Substitutions in a minibinder against an RmlC-like jelly roll fold protein

The starting design was a 90-residue minibinder with three helices and a short strand, modelled against an RmlC-like jelly roll fold protein from unclassified Caudoviricetes. All structures and binding effects here were computed, not measured, and may be mistaken.

Target sequence: MQVSAAINGVRVTPPSQTDLMIESFKENIGELANHLRAMDNDTTSIVEYFASDSYVREMVIPAGTCVIGRVHKTDCINILLEGDIVIVDNDGNRKEMKAPKVFIAKAGHQKAGFALTDTRWLNCFSCKEEQLSDVVNHFTVETEEEYMRLLENKL

Starting binder: NKNIDEAFSFRFLYEEIKNEKAKEFVVDLPFFLIFNILTLQKAVEEKGLEEVIDEFLDEAMEEFKEYGGSEEAAKRLKKGLKKFLKKVLS

Co-folded model of the target and the binder:
Amino acid sequence: MQVSAAINGVRVTPPSQTDLMIESFKENIGELANHLRAMDNDTTSIVEYFASDSYVREMVIPAGTCVIGRVHKTDCINILLEGDIVIVDNDGNRKEMKAPKVFIAKAGHQKAGFALTDTRWLNCFSCKEEQLSDVVNHFTVETEEEYMRLLENKL
Amino acid sequence: NKNIDEAFSFRFLYEEIKNEKAKEFVVDLPFFLIFNILTLQKAVEEKGLEEVIDEFLDEAMEEFKEYGGSEEAAKRLKKGLKKFLKKVLS
Repeated sequence: MQVSAAINGVRVTPPSQTDLMIESFKENIGELANHLRAMDNDTTSIVEYFASDSYVREMVIPAGTCVIGRVHKTDCINILLEGDIVIVDNDGNRKEMKAPKVFIAKAGHQKAGFALTDTRWLNCFSCKEEQLSDVVNHFTVETEEEYMRLLENKL
Repeated sequence: NKNIDEAFSFRFLYEEIKNEKAKEFVVDLPFFLIFNILTLQKAVEEKGLEEVIDEFLDEAMEEFKEYGGSEEAAKRLKKGLKKFLKKVLS
């Protein structure tokens, strides 16, 4: 079965130079995320911070955990506060990130990550406190397909 | 306190693996699964759930052992992944 031929480490990382491979990754990550969404997630935890018009969402990811993130509607500041993590994004780029690091996460991209060590990953937003239950849906959607539909509906 | 991100974990096994190549294999398993989930779903339609899971896991565990994973670790990893794959592919 072709599945076993892709287990070698080089071939589990999508090459960024092939549009077919990138398109397959986007479709596959969305499908896996849909199945995982139907399951309870008691593996990671969320810590939330509100101050005036600021919101920080911290994800605590134990070592040995794979996480599929939601898709941001706008670019946002991210902080890798603690830990080492391998990231594969929608463009097929695989990289290892080591804390501490401050960076901008691009809108429209869904990522998968594997925590090599216990990891603390922060998303930072401008947000009012009374929108706590709506904050995640205000800033994110579940898949890249949903993001593209939002862009089309606004045109 | 709603956790909306999707996750699954190899934590107990991952921390116990001493061989660095075998650890790297476990790191890449979720990405490999992401790359192949649609192919596995198609195979389930043709062969059935149990056969597809057993074939996938048997091949994955042989490669894990080729990278220096122990037979005991392979059995534990296979058991955990089988439970997970049954949920994801059904």

The binder's N-terminal loop and strand ran along target residues Gly64 to Ile68, making backbone hydrogen bonds. Its first helix lay across the target's strands and the helical stretch from Phe25 to His35. Each round altered the template, meaning the best design so far, and was judged against it.

1. E15I replaced a binder glutamate near the like-charged target Asp118, and F31Y replaced a phenylalanine packed against target Val86, Val88, Ala112, Gly113 and Phe114. The mutant looked like a step backward in the prediction and was dropped. The pose shifted, Ile15 made no steady contact, and Tyr31 kept only Val88. A hydroxyl may suit this nonpolar patch poorly, although neither substitution was tested alone.

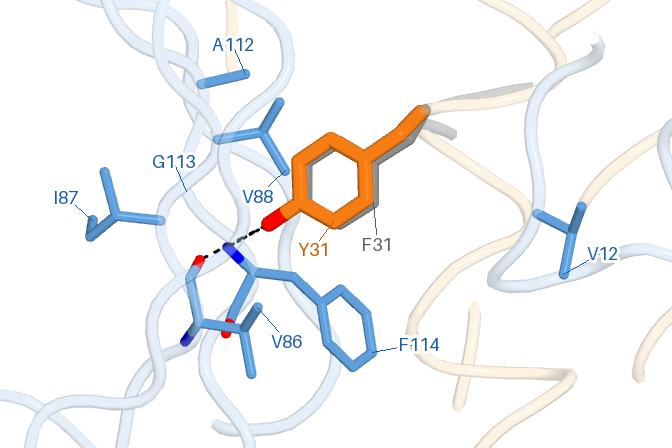
F31Y near target Val86, Val88 and Phe114, with the old side chain gray, the new one orange and target residues blue. Dashes in these pictures mark polar contacts in a single prediction; the text follows the consensus of the predictions, so the two can differ.

2. K87E reversed the charge of a lysine in the binder's third helix that rested on target Met39. In silico, affinity was on par with the template, which was retained. Glu87 also touched Met39, suggesting that the side chain's aliphatic stem mattered more than its charge.

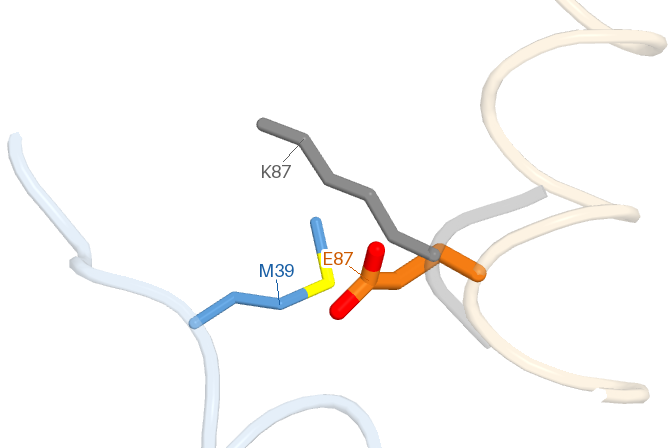
K87E beside target Met39.

3. F31D put aspartate in place of the binder ring lying among target Val86, Val88 and Phe114. The mutant was expected to bind far less avidly and was discarded. No reliable pose emerged. Removing a large nonpolar surface and placing a charge against a hydrophobic patch were probably both costly.

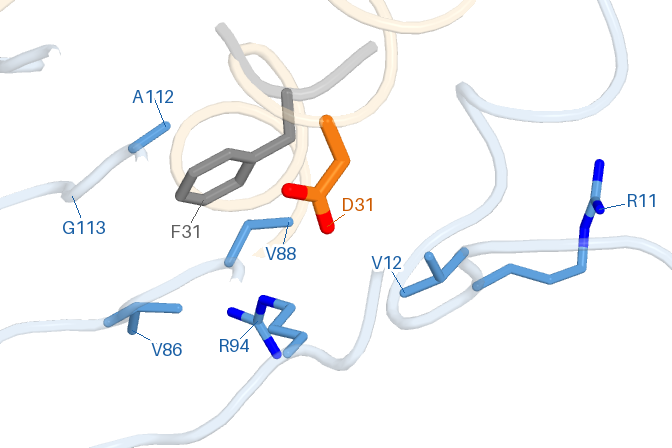
F31D with target Val86, Val88, Arg94 and Ala112.

4. I37F enlarged a residue of the binder's first helix that touched target Asn28 and Glu31. The modelled mutant looked like an improvement and became the template. Phe37 kept those contacts, including a backbone hydrogen bond to Asn28, and reached Leu32 and His35. The ring probably helped by covering more of the target helix.

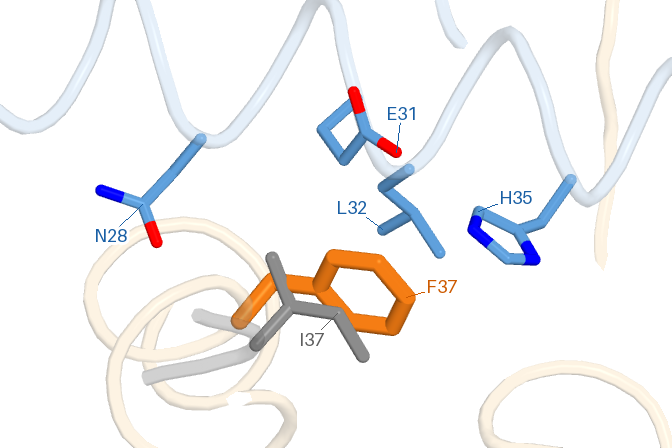
I37F with target Asn28, Glu31, Leu32 and His35.

5. D5N neutralized a binder aspartate that formed a salt bridge with target Arg57, while A43E changed a residue with no steady target contact. Computed affinity roughly matched the template's, and neither was kept. Asn5 still met target Asn41 and Met59 but lost the salt bridge and a hydrogen bond to the Arg70 backbone; Glu43 stayed clear of the target. The lost polar contacts apparently contributed little.

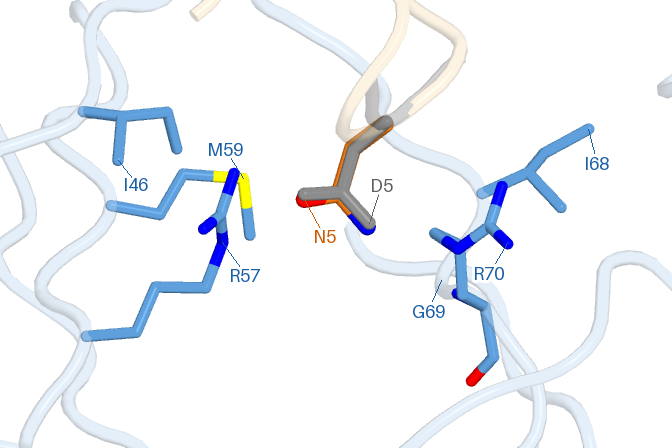
D5N with target Arg57, Met59 and Arg70.

6. F31Q exchanged the binder phenylalanine on the target's Val86, Val88 and Phe114 patch for a neutral amide. The mutant was predicted to bind much less avidly and was rejected. Gln31 touched only Val88. Together with the tyrosine and aspartate variants, this suggested that the site needed nonpolar bulk and that avoiding charge was not enough.

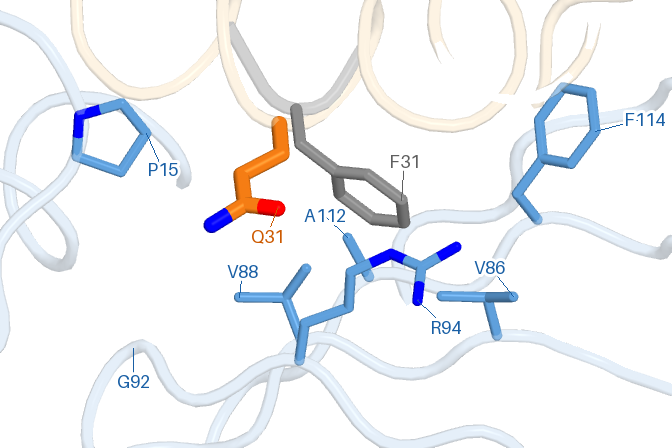
F31Q with target Val86, Val88, Ala112 and Phe114.

7. N3H replaced a binder asparagine hydrogen-bonded to target Asn41. Y14S removed a ring that lay on target Ala63, Gly64, Phe114 and Leu116 and hydrogen-bonded to the Leu116 backbone. In the model, the pair looked like a setback and was not kept. The pose moved, and neither new residue held a steady contact. Losing the broad tyrosine surface was a plausible cause, but His3 may have shared the blame.

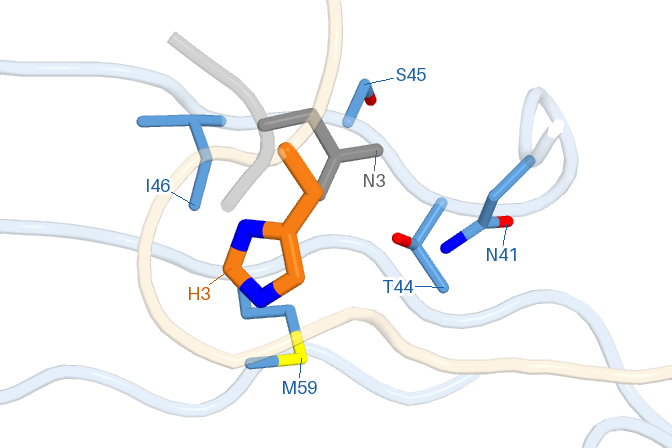
N3H with target Asn41, Thr44 and Ile46.

8. Y14I replaced the same binder tyrosine, and V88E replaced a binder valine packed against target Leu32 and His35. In silico, affinity fell sharply, so the template stood. The complex could not be modelled with confidence. Isoleucine lacks the flat ring and hydroxyl, and glutamate brings charge to a packing site, so either could have been responsible.

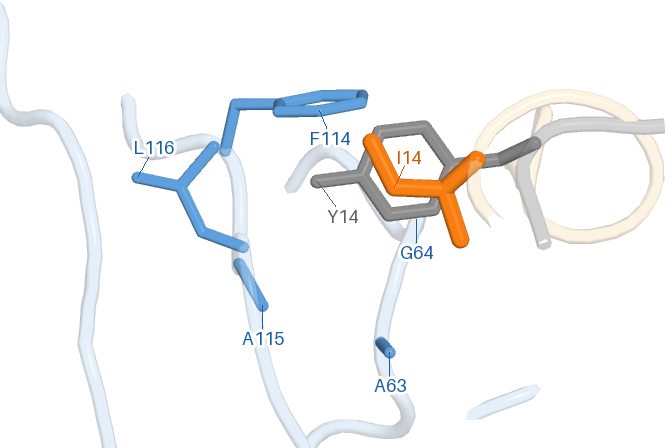
Y14I with target Ala63, Gly64, Phe114 and Leu116.

9. S9G removed a binder side chain that grazed target Thr43, Gly64 and Thr65. F35Y added a hydroxyl to a binder ring touching target Met21 and Phe25. This mutant was expected to bind more avidly, and both substitutions were carried forward. Gly9 remained a marginal contact and Tyr35 kept only Met21, while binder Phe8, Phe10 and Ile34 gained packing. The interface may have settled better, but the substituted residues' own contacts did not explain the gain.

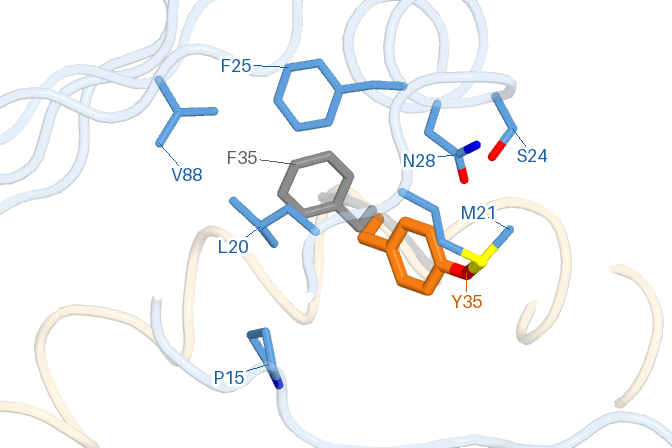
F35Y with target Met21, Phe25 and Asn28.

10. E6R reversed a binder charge paired with target Arg37, F37S removed the binder ring on target Glu31, Leu32 and His35, and E46Y changed a residue off the interface. The computed result looked like a step backward, and none was adopted. Arg6 gained a salt bridge to target Glu142 but sat near the like-charged Arg37, Ser37 touched only Asn28, and Tyr46 made no steady contact. Lost helix coverage would fit round 4, though repulsion could also have contributed.

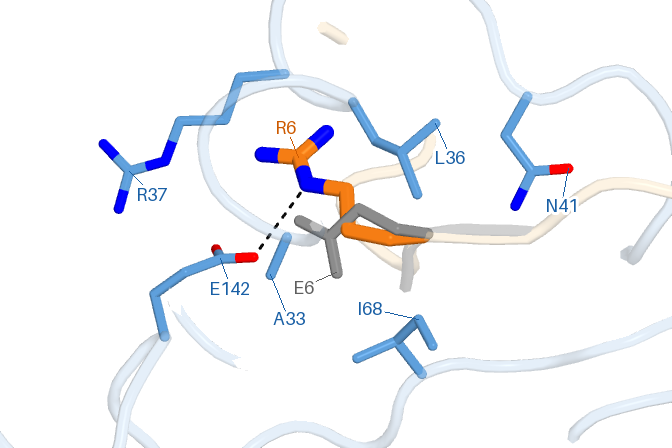
E6R with target Leu36, Arg37 and Glu142.

11. P30A replaced a proline in the binder's first helix that touched target Cys66 and Phe114. I34V shortened a binder side chain contacting target Phe25, Asn28, Ile29 and Ile68. Predicted affinity improved, and the variant became the template. Ala30 kept both partners, while Val34 met Ile29, Leu32 and Ala112. Alanine may have regularized the helix, or valine may have seated it better; the two effects were not separated.

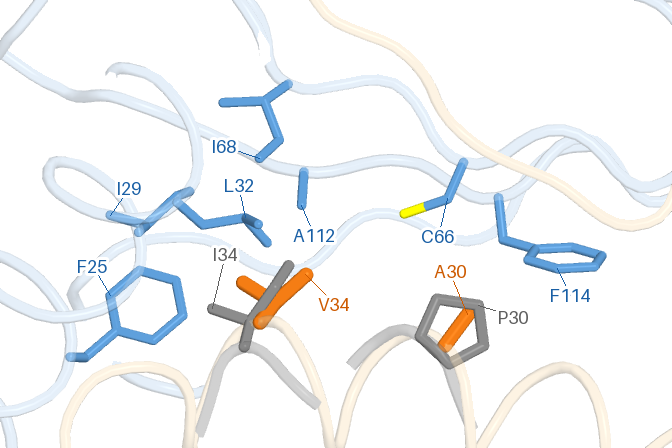
I34V and P30A with target Ile29, Leu32, Cys66, Ala112 and Phe114.

12. F8N replaced a binder ring on target Leu36 and Cys66, F32W enlarged one on target Val3, Ile7 and Val12, and Q41L removed a hydrogen bond to target His35. The mutant was predicted to bind more avidly, and all three were kept. Asn8 hydrogen-bonded to Thr44, Trp32 packed against Val3, Ala5 and Val12, and Leu41 rested on His35. The strand pairing also slid by two residues, so that binder Asn8, Phe10 and Phe12 paired with target Ile68, Cys66 and Gly64. This register and the new nonpolar packing may both have helped, although a similar slide accompanied the decline in round 1.

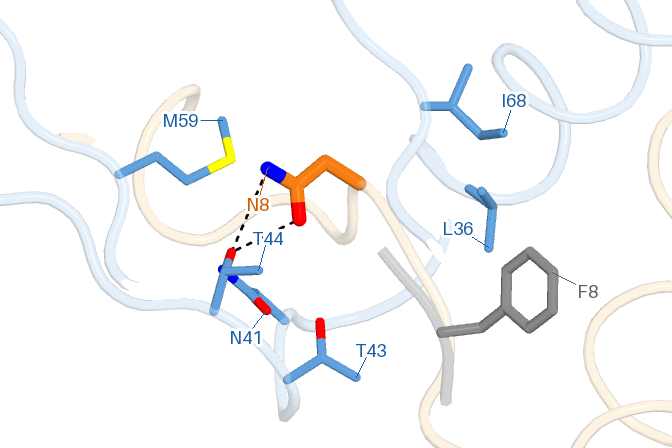
F8N, with the old binder laid onto the new pose, near target Leu36, Thr44 and Ile68.

13. E15I replaced the binder glutamate touching target Ala63 near Asp118, and E24W replaced one touching target Met1. The prediction looked like a step backward, and the template was unchanged. Ile15 had no steady contact, and Trp24 reached target Val86 and Glu96. Binder Tyr14 lost its packing on Gly64, Phe114 and Leu116, which may have outweighed the additions.

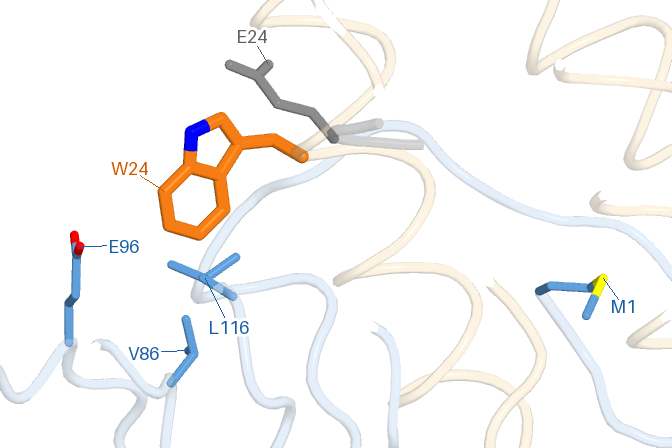
E24W with target Met1, Val86 and Glu96.

14. I4N made polar a binder loop residue that only brushed target Arg57. In silico, affinity was about level with the template, and the substitution was left out. Asn4 packed on target Ile46 and hydrogen-bonded to its backbone, but several binder contacts with target Val3 and Ala6 disappeared. The gains and losses perhaps cancelled.

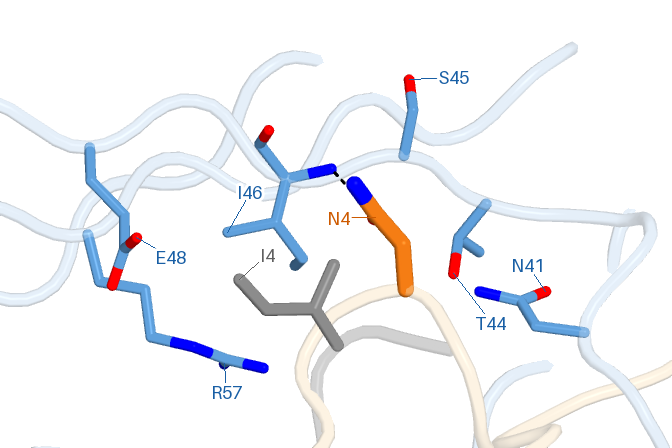
I4N with target Ile46 and Arg57.

15. G9A added a methyl group where the binder lightly touched target Leu36, Thr43, Cys66 and Val67. F10I replaced a binder ring on target Cys66, and Y67W enlarged one on target Met1. The mutant was expected to bind less avidly and was set aside. Ala9 remained marginal, Ile10 kept the backbone pairing with Cys66 but packed on Leu36 instead, and Trp67 still touched Met1. Altered packing along the strand was a possible cause, but the contacts singled out no substitution.

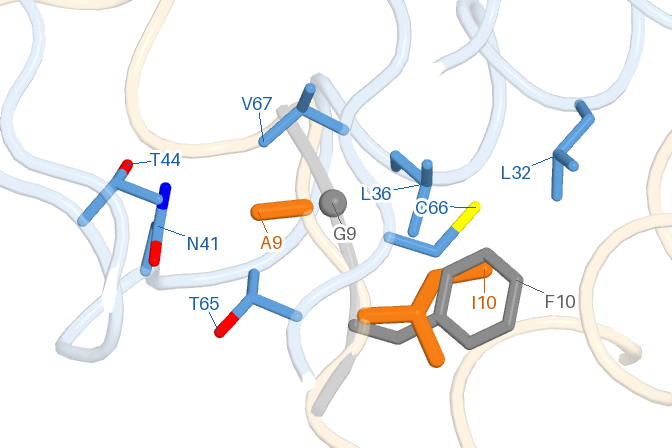
F10I and G9A with target Leu36, Thr65, Cys66 and Val67.

The best design was the round 12 template, carrying F8N, S9G, P30A, F32W, I34V, F35Y, I37F and Q41L. Its interface was modelled with confidence, and it was predicted to bind far better than the starting design.

Final binder: NKNIDEANGFRFLYEEIKNEKAKEFVVDLAFWLVYNFLTLLKAVEEKGLEEVIDEFLDEAMEEFKEYGGSEEAAKRLKKGLKKFLKKVLS

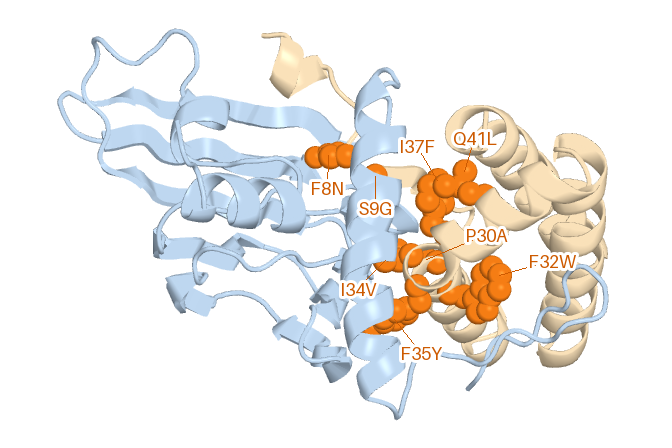
The final complex, with the target pale blue, the binder pale orange and side chains that differ from the start as orange spheres.

For this target, the predictions most clearly favored phenylalanine at binder position 31, on the nonpolar patch around target Val86, Val88 and Phe114, and a large ring at position 37, along the target helix from Asn28 to His35. With less certainty, because these positions changed only in combination, they favored Tyr14 against target Phe114 and Leu116, small side chains at binder positions 9, 30 and 34, aromatics at 10, 32 and 35, asparagine at 8, and aliphatic residues at 41 and 88. Backbone pairing with target Gly64 to Ile68 supported this packing, while the charges at binder positions 5 and 87 appeared to matter little. The changes to avoid were polar or charged residues at position 31 and, more tentatively, any that stripped away the rings at 14 or 37.